# Nanobody mutations against bacterial bactoprenol glucosyltransferase

Target, bactoprenol glucosyltransferase: MKISLIVPVYNEEEAIPLFYSAVRGYAVLEQYDVEIVFINDGSRDRTESVLAEIESDDPLVKNLSFTRNFGKEPALFAGLEAATGDAIIPIDVDLQDPIEVIPALIEQWLIGAEIVLAKRIDRSSDGHIKRKTAEWFYKLHNKISSPKIESNVGDFRLMSRNVVENIKQL

Starting nanobody (both chains numbered sequentially): QVQLVESGGGLVQPGGSLRLSCAASGFTISENYMNWYRQVPGQGLEWVTSIDPEGDLYYADSVKGRFTVSRDNPKSTVSLQMNSLKPEDTGVYYCMALIPGELITIHWGQGTQVTVSS

Co-folded model of the target and the binder:
Amino acid sequence: MKISLIVPVYNEEEAIPLFYSAVRGYAVLEQYDVEIVFINDGSRDRTESVLAEIESDDPLVKNLSFTRNFGKEPALFAGLEAATGDAIIPIDVDLQDPIEVIPALIEQWLIGAEIVLAKRIDRSSDGHIKRKTAEWFYKLHNKISSPKIESNVGDFRLMSRNVVENIKQL
Amino acid sequence: QVQLVESGGGLVQPGGSLRLSCAASGFTISENYMNWYRQVPGQGLEWVTSIDPEGDLYYADSVKGRFTVSRDNPKSTVSLQMNSLKPEDTGVYYCMALIPGELITIHWGQGTQVTVSS
Repeated sequence: MKISLIVPVYNEEEAIPLFYSAVRGYAVLEQYDVEIVFINDGSRDRTESVLAEIESDDPLVKNLSFTRNFGKEPALFAGLEAATGDAIIPIDVDLQDPIEVIPALIEQWLIGAEIVLAKRIDRSSDGHIKRKTAEWFYKLHNKISSPKIESNVGDFRLMSRNVVENIKQL
Repeated sequence: QVQLVESGGGLVQPGGSLRLSCAASGFTISENYMNWYRQVPGQGLEWVTSIDPEGDLYYADSVKGRFTVSRDNPKSTVSLQMNSLKPEDTGVYYCMALIPGELITIHWGQGTQVTVSS
């Protein structure tokens, strides 16, 4: 099973080694083939050289570089096109999305989910959302009904290869 | 393992009717959101109708009054009665289960073709 992480970066020379070490140092992920696709969105710092060094040492790392900054959404789309995993997970390089959630996303995919949303359980109260289930439900359906990549890729989530191929053809 | 299998699609004349069925297994349909979507040729995925866990029904404006969604909890099936069909209703109809929890999971069936043509 190959899992692709799509990681857009812009001027992240310091965050990239931390992210890479966190992913490769997390023993639970060693049971999967984890491909990391970095999208260098026209960085001006040492990001390009940092990525090149990682790619030279790791055959499951791919780097794509833009000649200038085009923004997060074009970078994510390029990552979806380059990814070869059976499931795809867009994730930010700054570790605000905890990598410890990734095994739970994969587990749900393996038992049949085509999309798994990483619902945040952090410090905010979620009682208001439960009382507004209909509102949350309509917001989710608006995201699903939009075929644009921006609507479907911006959150920490897992998408199956089938879902990604459908997005790419719209 | 969650599985959704749609059936009941086919070719029908404008003004006709079809009844789609979605056989669900691996979860309890009455505790989750059950949905119908369709993919119209040359367009994206369009939400059609839903049943929430309380049994409340929701319809897209384009189908309201013509389509009726229902579920049979003992048989673990969801049905879509489609009346007064129009050529613009042509598409692949998908059953979708949205299962809330610590993680929200979305499961799709493989779809059933509906063709409305004179």

All structures and binding outcomes here are computational predictions, and none comes from an assay.

## p.Met96Leu

The nanobody's CDR3 residue Met96 only grazes target His141 and Ile144. Changing it to leucine is predicted to boost binding greatly, and this becomes the working design. Leu96 itself just brushes Ile144, while nanobody Trp108 trades that residue for target Ile115 and Val163. The less flexible leucine may help its neighbors settle, since its own contacts hardly explain the gain.

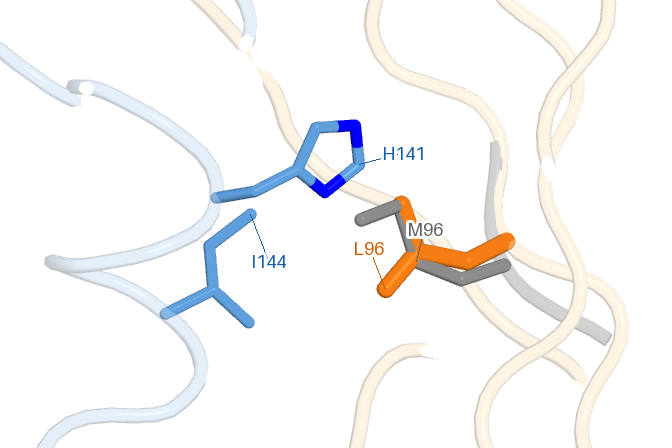
The p.Met96Leu site, with the old side chain gray, the new one orange, and target His141 and Ile144 blue. Throughout, dashed lines are the polar contacts of just the one model drawn; the text counts only contacts that most of the models share.

## p.Glu54Asp + p.Pro100Leu + p.Thr105Ser

In CDR2, Glu54 has no lasting target contact. In CDR3, Pro100 skims target Arg123, and Thr105 rests against Gln108, Ala113 and Val116. The design comes out far ahead in the prediction, so all three mutations carry forward.

Leu100 now packs against target Ile121, Ser105 keeps Gln108 and Val116, and Asp54 still finds no steady partner. The new hydrophobic pairing is a plausible contributor, but the credit cannot be assigned to one mutation.

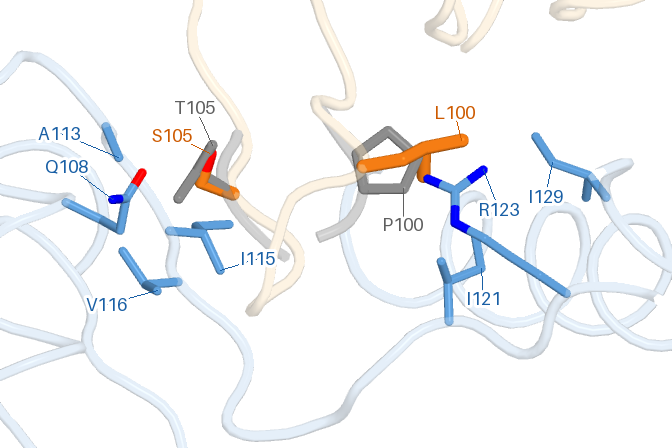
Mutations p.Thr105Ser and p.Pro100Leu with target Gln108, Val116, Ile121 and Arg123.

## p.Tyr58Leu + p.Leu98Trp + p.Leu103Asp

CDR2's Tyr58 lightly touches target Tyr138. In CDR3, Leu98 sits on target Leu140, and Leu103 fills a patch made of Ala104, Leu105, Val116 and Ala118. This combination is predicted to destabilize the complex severely and is dropped.

Leu58 and Trp98 both reach target Phe137, but Asp103 gives up the whole patch for a hydrogen bond to the Lys119 backbone. Putting a charge on that nonpolar surface is the likeliest problem, though the other mutations may contribute.

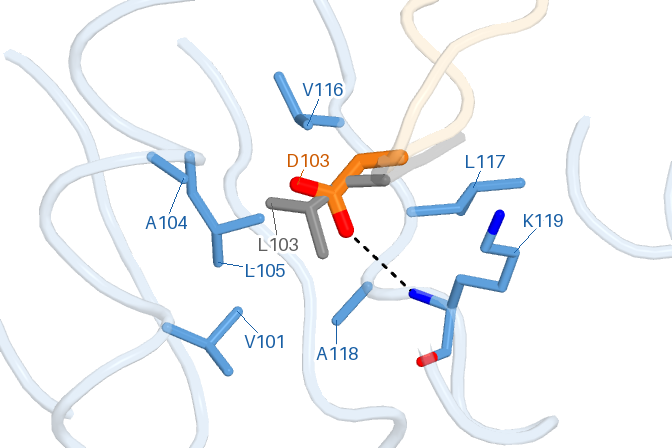
Mutation p.Leu103Asp with target Ala104, Leu105, Val116, Ala118 and Lys119.

## p.Leu103Trp

Here Leu103 alone changes, on that same target patch. Tryptophan comes out behind the working design in the prediction. It keeps target Ala104 and Ala118 and spreads to Val101, Lys119 and Arg120, but leaves Leu105 and Val116. The site seems to need the right shape as well as a hydrophobic side chain.

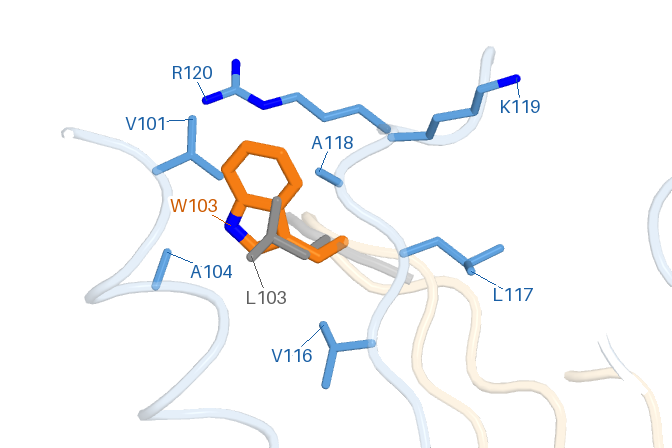
Mutation p.Leu103Trp with target Val101, Ala104, Val116, Ala118 and Arg120.

## p.Leu96Asp + p.Leu100Met

In the working design, Leu96 packs against target Ile144, and Leu100 against Ile121. Replacing both is expected to hurt badly, so the leucines stay. Asp96 only grazes target His141, Met100 barely reaches Ile121, and framework Tyr37 and Trp47 lose packing on the target's His141–Ile144 helix. The cost of burying a carboxylate could explain much of this, although it is not tested alone.

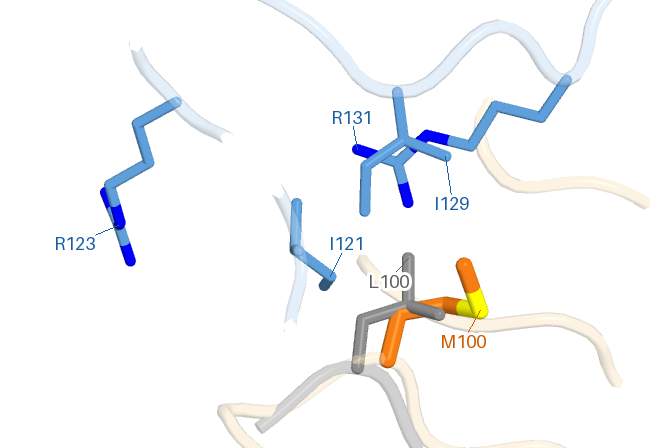
Mutation p.Leu100Met with target Ile121, Arg123 and Ile129.

## p.Leu100Phe + p.Leu103Tyr + p.Ile106Asp

Leu100 touches target Ile121, and Leu103 occupies its nonpolar patch. Ile106, also in CDR3, pairs its backbone with target Glu114 and Ile115 while packing against Ile115 and Ile144. The design falls far behind in the prediction and is set aside.

The nanobody shifts on the target: Phe100 moves to Lys130 and Thr133, Tyr103 loses Val116, and Asp106 makes hydrogen bonds but leaves Ile144. Polar bonds may be poor compensation for hydrophobic packing here, but the shift makes individual effects hard to separate.

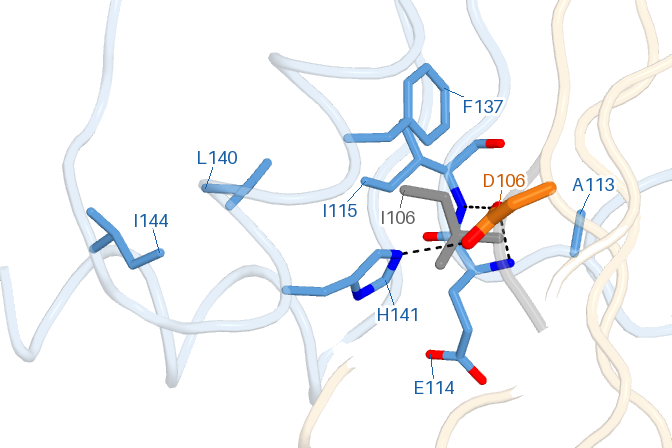
Mutation p.Ile106Asp with target Glu114, Ile115, Phe137, His141 and Ile144.

## p.Leu98Asn

CDR3's Leu98 lies against target Leu140. Asparagine is predicted to diminish binding, and leucine is retained. Asn98 only skims target Phe137 and Leu140, and nanobody Tyr37 loses its packing on His141. A polar amide is probably a poor match for this greasy helix face.

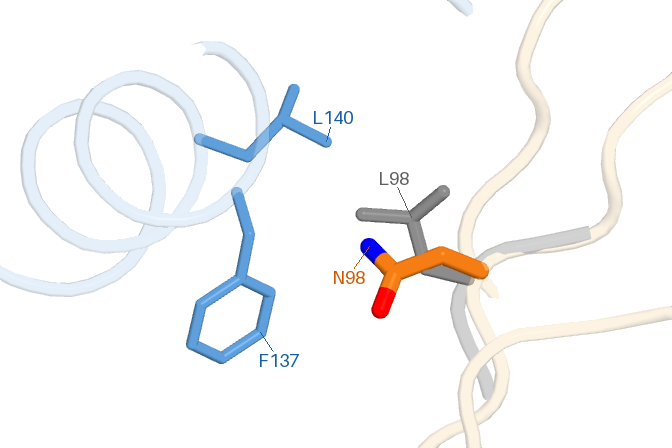
Mutation p.Leu98Asn with target Phe137 and Leu140.

## p.Tyr58His

Tyr58 in CDR2 makes only glancing contact with target Tyr138. Histidine leaves predicted binding essentially unchanged and is not adopted. His58 has no steady target contact, suggesting that the tyrosine contributes little in this setting.

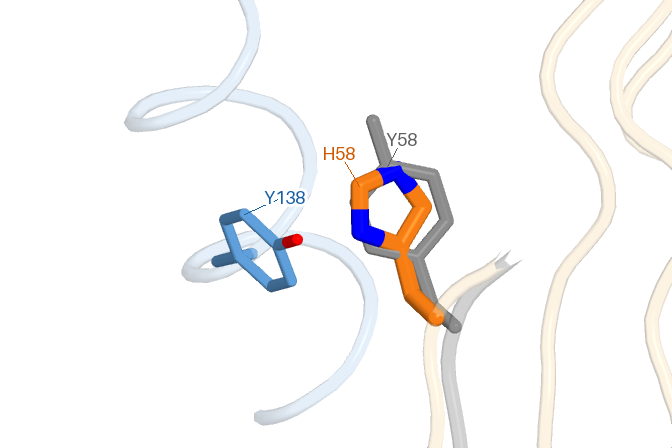
Mutation p.Tyr58His with target Tyr138.

## p.Pro53Leu

Pro53, also in CDR2, has no consistent contact with the target. The leucine design comes out level in the prediction, so proline stays. Leu53 just reaches target Ile129, apparently too lightly to matter.

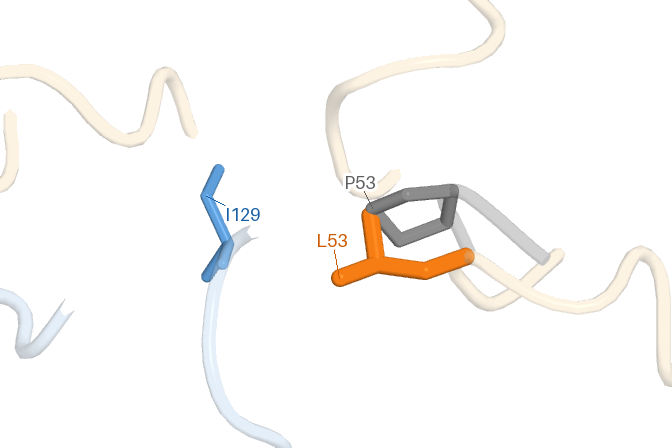
Mutation p.Pro53Leu with target Ile129.

## p.Tyr33Ile + p.Tyr58Trp

CDR1's Tyr33 packs against target Phe137, while Tyr58 grazes Tyr138. Together the mutations are predicted to stabilize the complex, and both join the working design.

Ile33 keeps target Phe137 and adds Ile129, and Trp58 lies across Lys132, Ala134 and Phe137. Nanobody Asn35 and Ser50 also gain hydrogen bonds to target His141. A smaller residue paired with a broader ring may fit better around Phe137, though neither is tested alone.

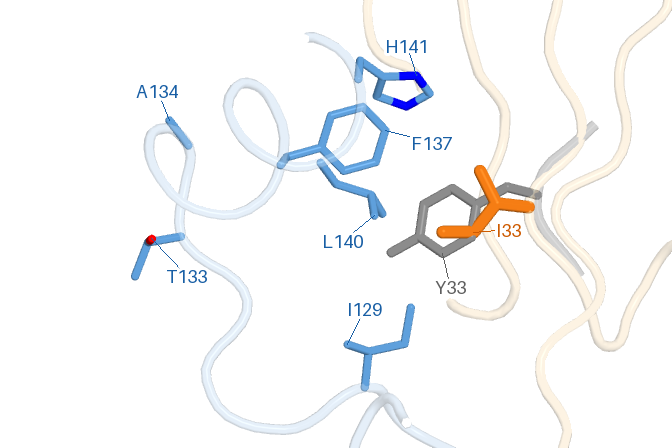
Mutation p.Tyr33Ile with target Ile129, Ala134, Phe137 and His141.

## p.Ser50Ile + p.Glu102Arg + p.Ile104Leu

CDR2's Ser50 touches target Phe137 and hydrogen-bonds to His141. In CDR3, Glu102 brushes target Lys119 and Arg120, while Ile104 pairs its backbone with Leu117 and Lys119 and packs against both and Ile121. The trio is predicted to diminish binding sharply and is discarded.

Ile50 loses the hydrogen bond, Arg102 brings positive charge close to target Arg120, and Leu104 reaches Leu140 but lets go of Lys119. Charge repulsion and lost hydrogen bonds could each contribute.

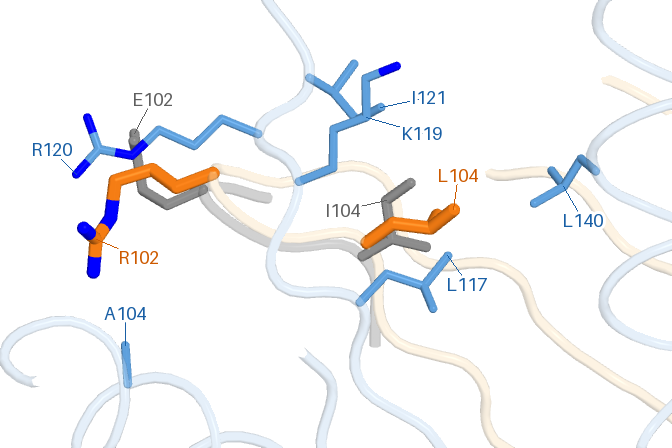
Mutations p.Ile104Leu and p.Glu102Arg with target Leu117, Lys119, Arg120 and Ile121.

## p.Leu100Tyr

CDR3's Leu100 now rests on target Ile121 and Arg123. Tyrosine is expected to hurt and is not kept. It holds Ile121 and trades Arg123 for Ile129, while the hydrogen bonds from nanobody Ile104 to target Lys119 and from Ser50 to His141 disappear. The bulky ring may nudge its surroundings out of alignment.

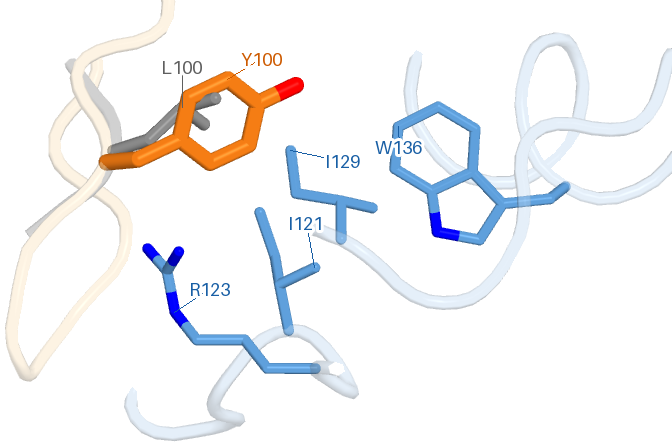
Mutation p.Leu100Tyr with target Ile121, Arg123 and Ile129.

## p.Ile106Ser

Besides its backbone pairing, Ile106 packs against target Ile115, Leu117 and Ile144. Serine is predicted to destabilize the complex greatly, so isoleucine stays. Ser106 preserves the pairing and adds a hydrogen bond to the Ile115 backbone, yet loses the packing. As with aspartate here, the likely cost is losing the hydrophobic bridge between the target's strand and helix.

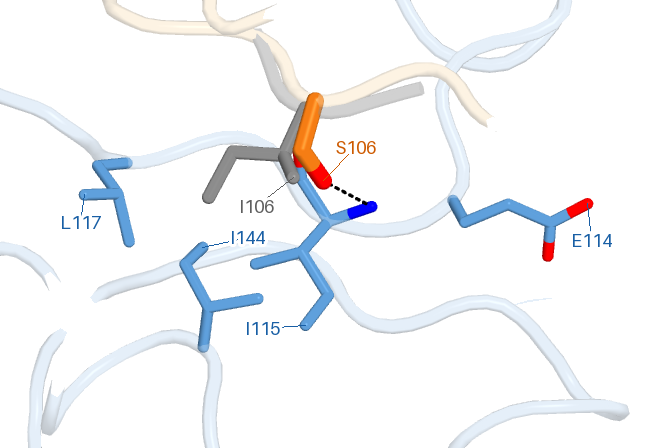
Mutation p.Ile106Ser with target Glu114, Ile115, Leu117 and Ile144.

## p.Ser105Asn

CDR3's Ser105 sits against target Gln108 and hydrogen-bonds to it. Asparagine comes out far behind in the prediction and is dropped. Asn105 still touches Gln108, but the hydrogen bond is gone. The site may favor a short hydroxyl side chain, though one lost bond may not account for so large a penalty.

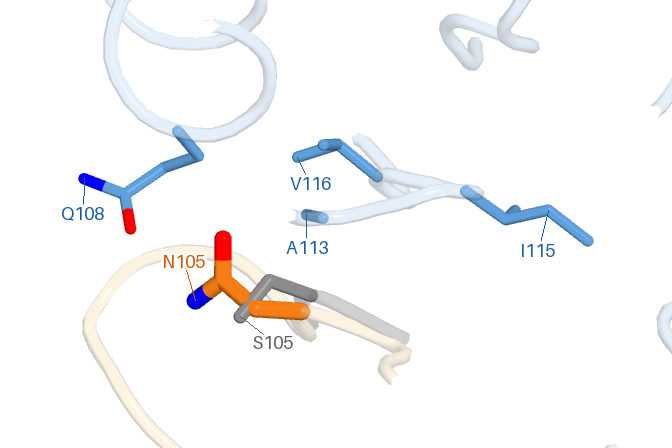
Mutation p.Ser105Asn with target Gln108, Ala113 and Val116.

## p.Gly101Pro

Gly101 in CDR3 barely meets target Arg120. Proline is predicted to diminish binding, and glycine remains. Pro101 has no steady contact, and farther away nanobody Leu96 and Leu45 lose their contacts with target Ile144 and Ser145, respectively. Proline's ring may prevent a loop conformation that glycine allows.

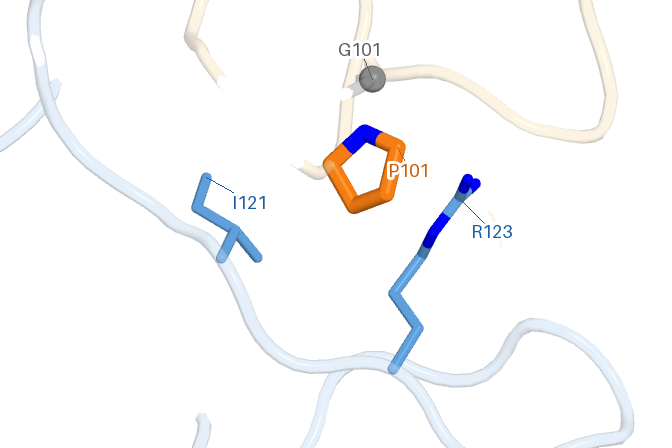
Mutation p.Gly101Pro with target Ile121 and Arg123.

## p.Asp52Ser + p.Trp58Tyr

In CDR2, Asp52 forms a salt bridge with target Lys132, and Trp58 covers Lys132, Ala134 and Phe137. The pair is expected to hurt, leaving the working design unchanged. Ser52 has no lasting contact, Tyr58 keeps only Phe137, and nanobody Asn35 loses target His141. Both mutations release Lys132, which may explain the decline, but their shares are unknown.

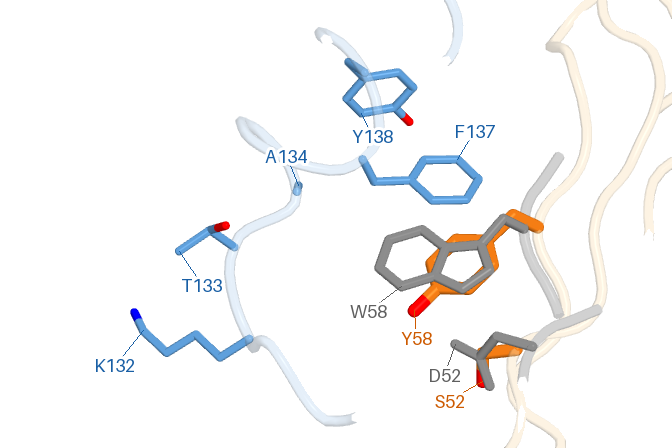
Mutations p.Trp58Tyr and p.Asp52Ser with target Lys132, Ala134 and Phe137.

## p.Gly101Arg + p.Leu103Ile

Gly101 skims target Arg120, and Leu103 covers Ala104, Leu105, Val116 and Ala118. The design comes out behind in the prediction and is not adopted. Ile103 keeps the whole patch and adds target Gln108, while Arg101 only grazes Gln108, Ile111 and Arg120. These contacts do not explain the loss. Giving up glycine's flexibility would fit the proline result, but isoleucine's different branching could also matter.

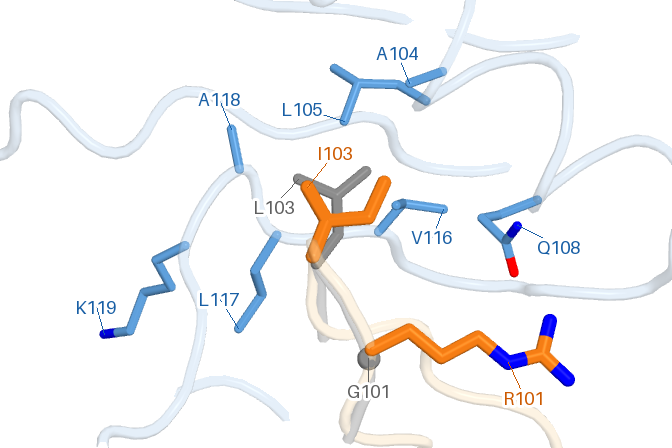
Mutations p.Leu103Ile and p.Gly101Arg with target Ala104, Leu105, Gln108, Val116 and Ala118.

## What this target wants from a binder

The best design overall carries p.Tyr33Ile + p.Glu54Asp + p.Tyr58Trp + p.Met96Leu + p.Pro100Leu + p.Thr105Ser. It comes out far ahead of the starting nanobody in the prediction, with a confidently modelled interface.

Final sequence: QVQLVESGGGLVQPGGSLRLSCAASGFTISENIMNWYRQVPGQGLEWVTSIDPDGDLWYADSVKGRFTVSRDNPKSTVSLQMNSLKPEDTGVYYCLALILGELISIHWGQGTQVTVSS

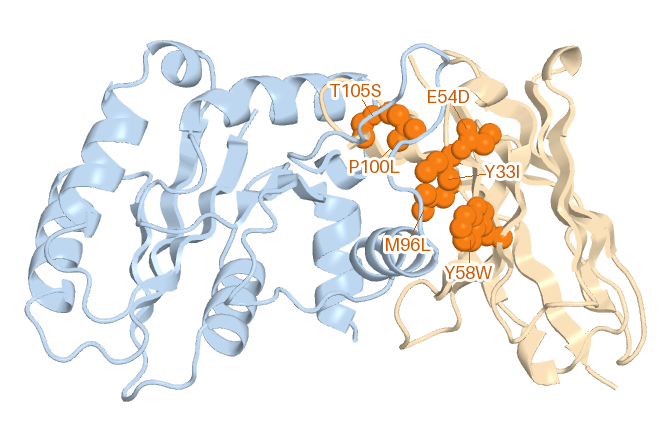
The final complex, with the target pale blue, the nanobody pale orange, and side chains that differ from the start as orange spheres.

The predictions favor a CDR3 that pairs its backbone with the target's Glu114–Lys119 stretch through Ile104 and Ile106, supported by aliphatic side chains. Nanobody Ile106 bridges target Ile115, Leu117 and Ile144, and Leu103 fills the patch around Leu105 and Val116. Leucines at nanobody positions 96, 98 and 100 meet target Ile144, Leu140 and Ile121, respectively. The same loop does best with glycine at 101 and a small hydroxyl at 105, facing target Gln108.

Outside CDR3, the favored design surrounds target Phe137 with Ile33, Trp47 and Trp58, and hydrogen-bonds to His141 through Asn35, Tyr37 and Ser50. Its aspartates at 52, 54 and 56 form salt bridges with target Lys132.

The predictions disfavor polar residues at nanobody positions 98 and 106, large rings at 100 and 103, proline at 101 and asparagine at 105. Aspartate at 96 or 103 and arginine near target Arg120 also look worth avoiding, although that evidence comes only from combined mutations.